Researcher: The target is a putative restriction endonuclease from Clostridium.

Target sequence: MPTIKNEINNMNWRRFEIFSAKLFSLTGDYTYEITPKTNDKGKDVILKKRGETVYLECKHHKKKIGREVAQKLCGSMIADNISSGIIVTLNGANNNCLEYCSKLEKSKIAKISIEVVNLEDLILKCLNLNAYTVYEIAGIPNKYINIS

Starting minibinder: QPRINLTPAERRRRKRRFRRLIRKFRRRGFTQSRSQLRNAFRNYMNAPNPEIFELDDDDDDDDDDADDDSPLDLELDILDAEVDAELAAAELQ

Modeller: Every structure and outcome here is computed, not measured in an assay.

Researcher: The first trial is L55→I. The binder's loop residue L55 rests against target I123, and its backbone hydrogen-bonds to target K5. Is binding diminished?

Modeller: No, predicted binding is undiminished, though no better, so the starting sequence remains the working design. Isoleucine keeps both contacts, probably because it is similarly sized and hydrophobic.

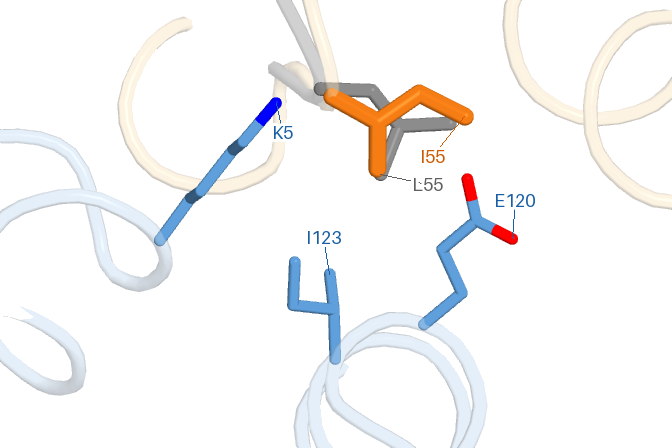
L55→I near target K5, E120 and I123, with the old side chain gray, the new one orange and target residues blue. These views use one predicted model apiece and draw its polar contacts as dashes; only those that persist from model to model count as bonds in the text.

Researcher: Binder F30, in a loop, lies against target E120, D121 and L124. Is binding better after F30→Y, or not?

Modeller: Not better; the prediction is about unchanged. Tyrosine adds a hydrogen bond to target N118 but leaves L124, and these may cancel out.

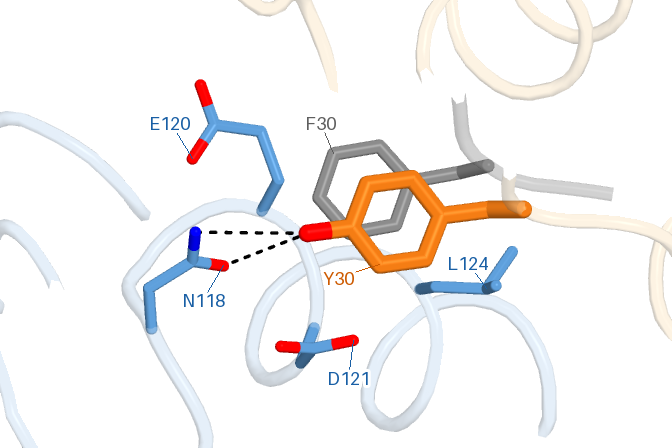
F30→Y near target N118, E120, D121 and L124.

Researcher: At the same spot, is F30→H a gain-of-affinity swap?

Modeller: No, predicted affinity stays level. Histidine keeps the packing and hydrogen-bonds to target E120 and D121, perhaps only repaying the cost of taking polar groups out of water.

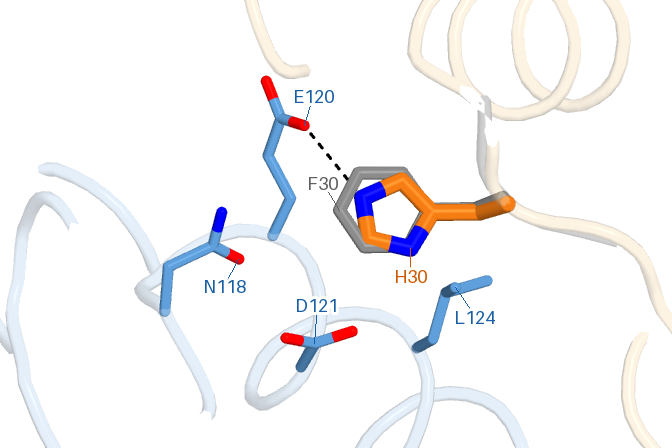
F30→H near target N118, E120, D121 and L124.

Researcher: Back beside target K5 and I123, could L55→V boost binding?

Modeller: No, it is predicted to reduce binding. Valine keeps both contacts, but binder R28 and Q32 lose touch with target E120 and L124, respectively. The shorter side chain may shift how the binder sits.

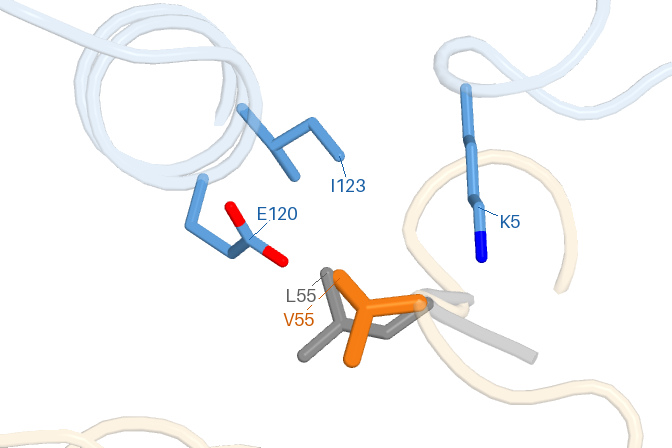
L55→V near target K5, E120 and I123.

Researcher: L21, in the binder's first helix, touches target L127. Would L21→Y bind better or worse than the working design?

Modeller: Neither; about the same in the prediction. Tyrosine trades target L127 for E120 and I123, hydrogen-bonding to the E120 backbone. Binder K24 and R28 gain salt bridges to target E120 and D121, but lost packing nearby may offset them.

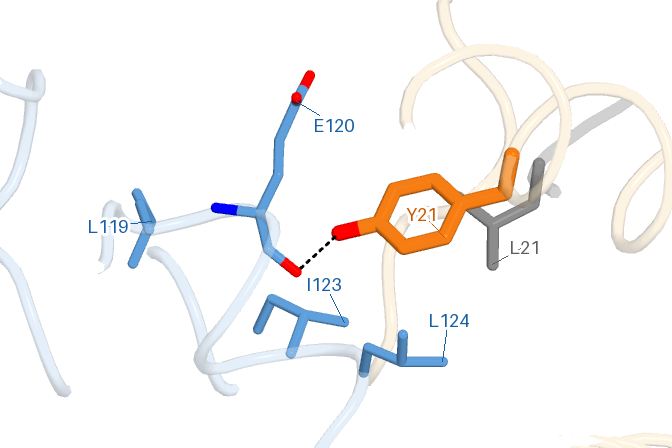
L21→Y near target L119, E120, I123 and L124, with the old binder laid onto the new pose.

Researcher: F30→D replaces the ring lying against target E120, D121 and L124. Is binding diminished?

Modeller: Yes, predicted binding is diminished. The packing disappears, and aspartate puts a negative charge near target D121, which probably repels it.

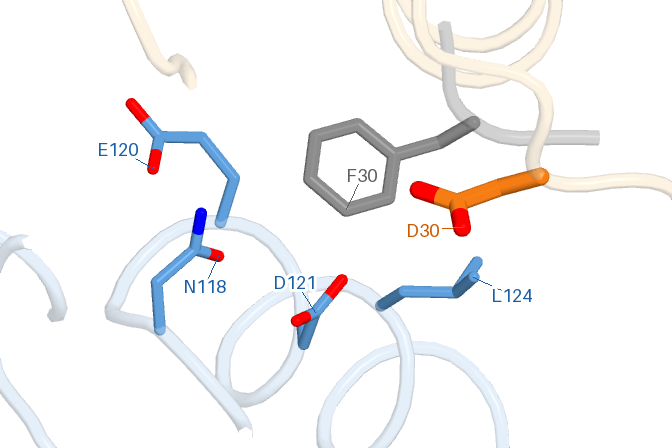
F30→D near target N118, E120, D121 and L124.

Researcher: The binder's loop residue F53 nestles against target I4, C126, L127 and V134. Is binding better after F53→N, or not?

Modeller: It is predicted to be far worse. The binder can't be placed reliably, so its new contacts are unknown. A small polar amide presumably suits this hydrophobic patch poorly.

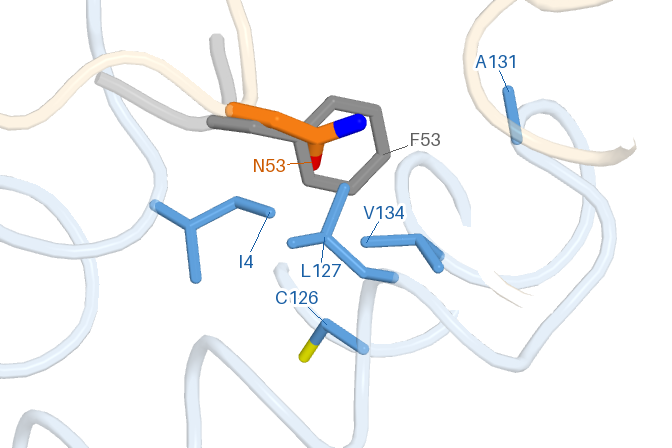
F53→N laid onto the earlier pose, near target I4, C126, L127 and V134.

Researcher: Binder P48, also in a loop, meets target Y132, Y135 and I145. Is P48→M a gain-of-affinity swap?

Modeller: No, predicted affinity falls sharply, again with no trustworthy placement. Proline may both fit against the tyrosines and hold the loop in a shape that flexible methionine cannot.

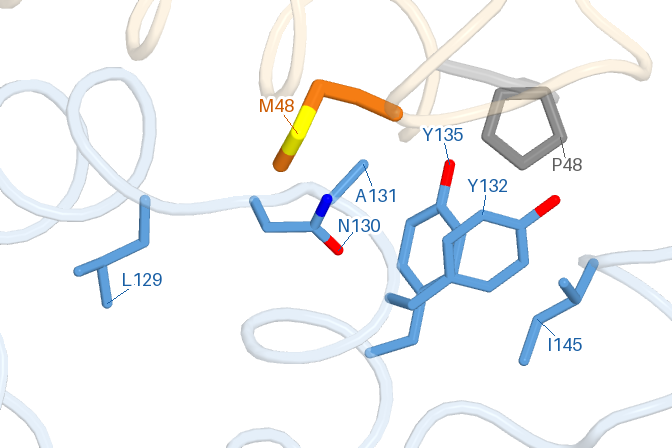
P48→M laid onto the earlier pose, near target Y132, Y135 and I145.

Researcher: The binder's loop residue Q32 touches target L124. Could Q32→K boost binding?

Modeller: No, it is expected to reduce binding. Lysine still touches L124, while binder N39 loses a hydrogen bond to target N128. That loss may contribute, but the local contact explains little.

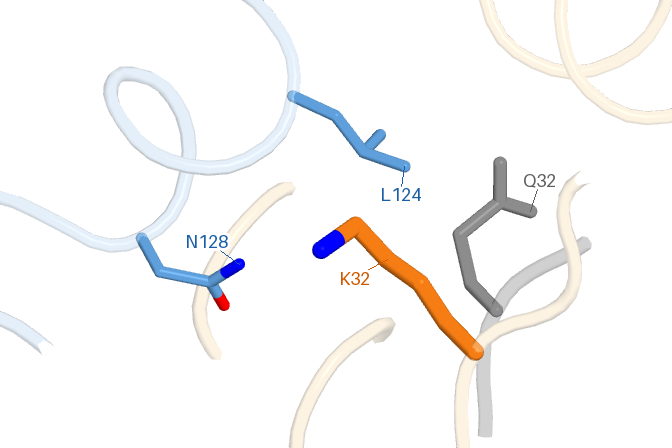
Q32→K near target L124 and N128.

Researcher: R28, in the binder's first helix, leans on target E120. Would R28→T bind better or worse?

Modeller: Worse in the prediction, so the working design is still the starting sequence. Threonine makes no lasting target contact, and binder Q32 leaves target L124. Arginine's reach and positive charge probably suit this acidic edge.

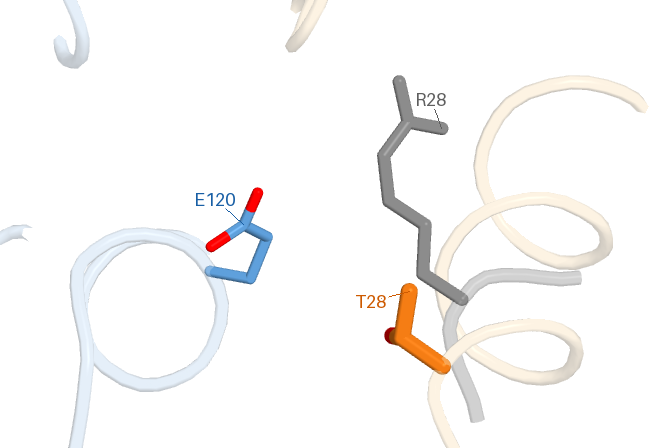
R28→T near target E120.

Researcher: F53→L replaces the ring against target I4, C126, L127 and V134. Is binding diminished?

Modeller: No, predicted binding is enhanced, and this becomes the working design. Leucine touches target L127 and Y135. Binder P48 gains a backbone hydrogen bond to target Y135 and binder I52 reaches target T3, though binder R28 leaves target E120. A smaller side chain that is still hydrophobic may let the loop settle better.

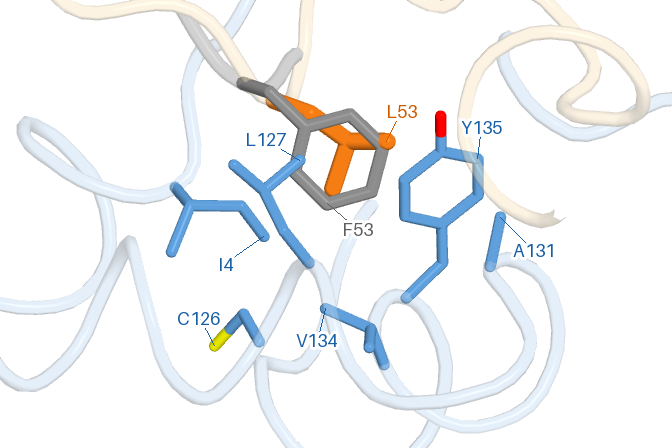
F53→L near target I4, C126, L127, V134 and Y135.

Researcher: Next door in the binder loop, I52 touches target M1, T3, I4, Y135 and I140, with a backbone-to-backbone hydrogen bond to I4. Is binding better after I52→F, or not?

Modeller: Not better; it is modelled as worse. Phenylalanine keeps those contacts and adds target P2, E7 and V134, but target Y135 loses its hydrogen bond with binder P48 and its packing with binder L53. The bulky ring may gain contacts at its neighbours' expense.

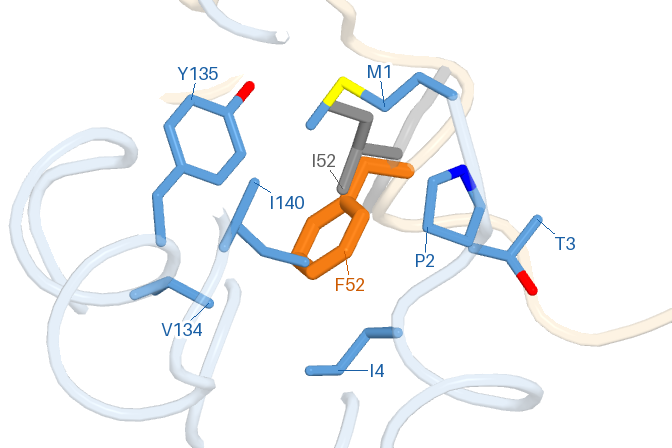
I52→F near target M1, P2, T3, I4, V134, Y135 and I140.

Researcher: A40, in the binder's second helix, sits against target L127. Is A40→M a gain-of-affinity swap?

Modeller: No, computed affinity is about unchanged, so alanine stays. Methionine spans target L124, L127 and N128, and binder N43 gains a hydrogen bond to the N128 backbone. The contacts don't explain why this brings no benefit.

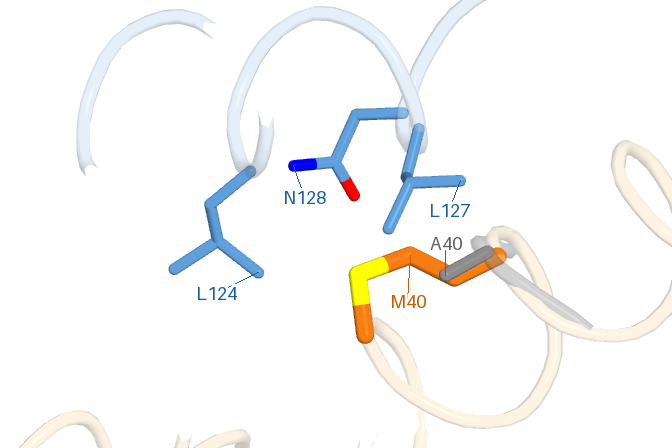
A40→M near target L124, L127 and N128.

Researcher: Binder F30 still lies against target E120, D121 and L124. Could F30→I boost binding?

Modeller: Yes, it is predicted to boost binding, and it joins F53→L in the working design. Isoleucine touches only target E120, and binder R28 regains its contact there. A compact, uncharged side chain may leave arginine more room than a ring does, without aspartate's repulsion. The other swaps here preceded F53→L, though, so the comparison is imperfect.

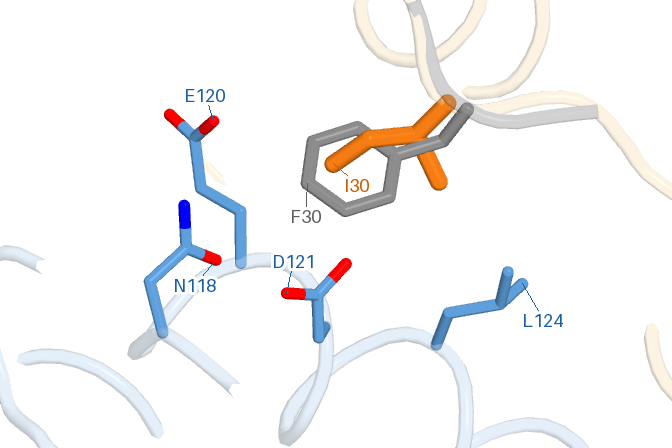
F30→I near target N118, E120, D121 and L124.

Researcher: Binder L53 touches target L127 and Y135. Would the reversal L53→F bind better or worse than the working design?

Modeller: Worse, by prediction, so leucine stays. The ring contacts target I4, C126 and L127 but not Y135. Binder P48 loses its hydrogen bond to target Y135, and binder L21 and N43 lose packing against target L127 and L129, respectively. This supports the idea that leucine lets the surrounding interface fit better.

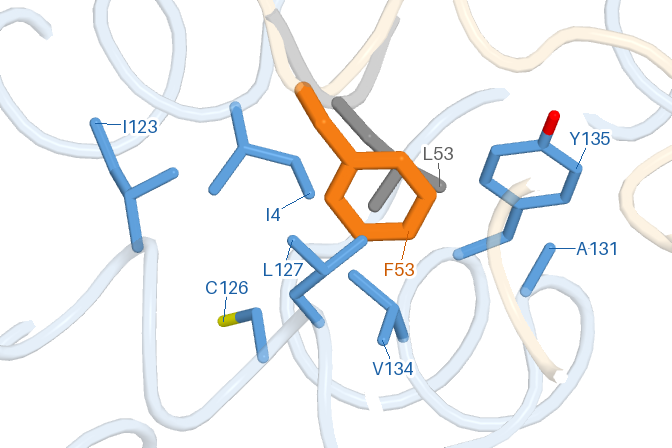
L53→F near target I4, C126, L127, V134 and Y135.

Researcher: Q36, in the binder's second helix, only grazes target N128. Is binding diminished with Q36→T?

Modeller: No, predicted binding is about the same, and glutamine stays. Threonine touches target L124, apparently too small an addition to matter.

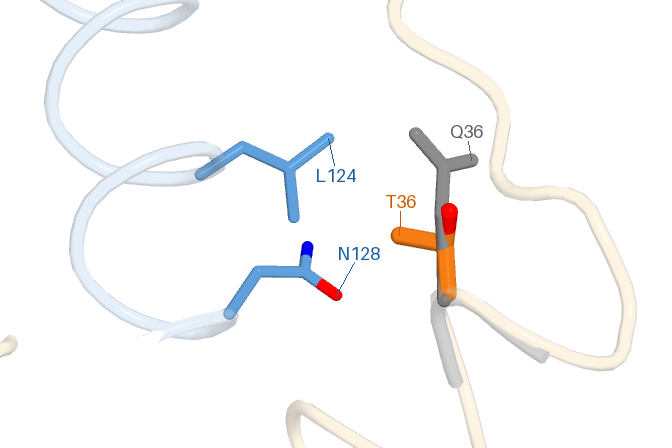
Q36→T near target L124 and N128.

Researcher: Which design is best overall?

Modeller: The one carrying F30→I + F53→L. It is predicted to bind far better than the start, with a confidently modelled interface.

Final sequence: QPRINLTPAERRRRKRRFRRLIRKFRRRGITQSRSQLRNAFRNYMNAPNPEILELDDDDDDDDDDADDDSPLDLELDILDAEVDAELAAAELQ

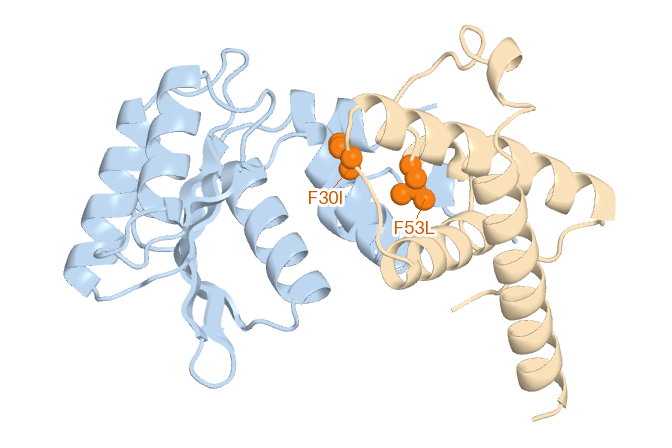
The final complex, with the target pale blue, the binder pale orange and the side chains from F30→I + F53→L as orange spheres.

Researcher: What does this target want from a binder?

Modeller: The predictions favor a closely fitting loop on the hydrophobic surface around target I4, L127 and Y135. On the binder, that means rigid proline at 48, isoleucine at 52 and leucine at 53, supported by backbone hydrogen bonds from P48, N49 and I52. Binder position 55 suits leucine or isoleucine over valine.

Along the target's E120 to L127 stretch, they favor long, positive arginine at binder position 28, which ends up salt-bridged to target E120, with isoleucine at 30 and glutamine over lysine at 32. Binder F25 adds packing and binder N43 hydrogen-bonds to the target backbone, though neither is varied.

They disfavor, on the binder, negative charge at 30, short threonine at 28, methionine at 48, polar asparagine at 53, and phenylalanine at 52 or 53. Extra contacts alone are a poor guide: both predicted gains come from replacing an aromatic ring with a smaller hydrophobic side chain.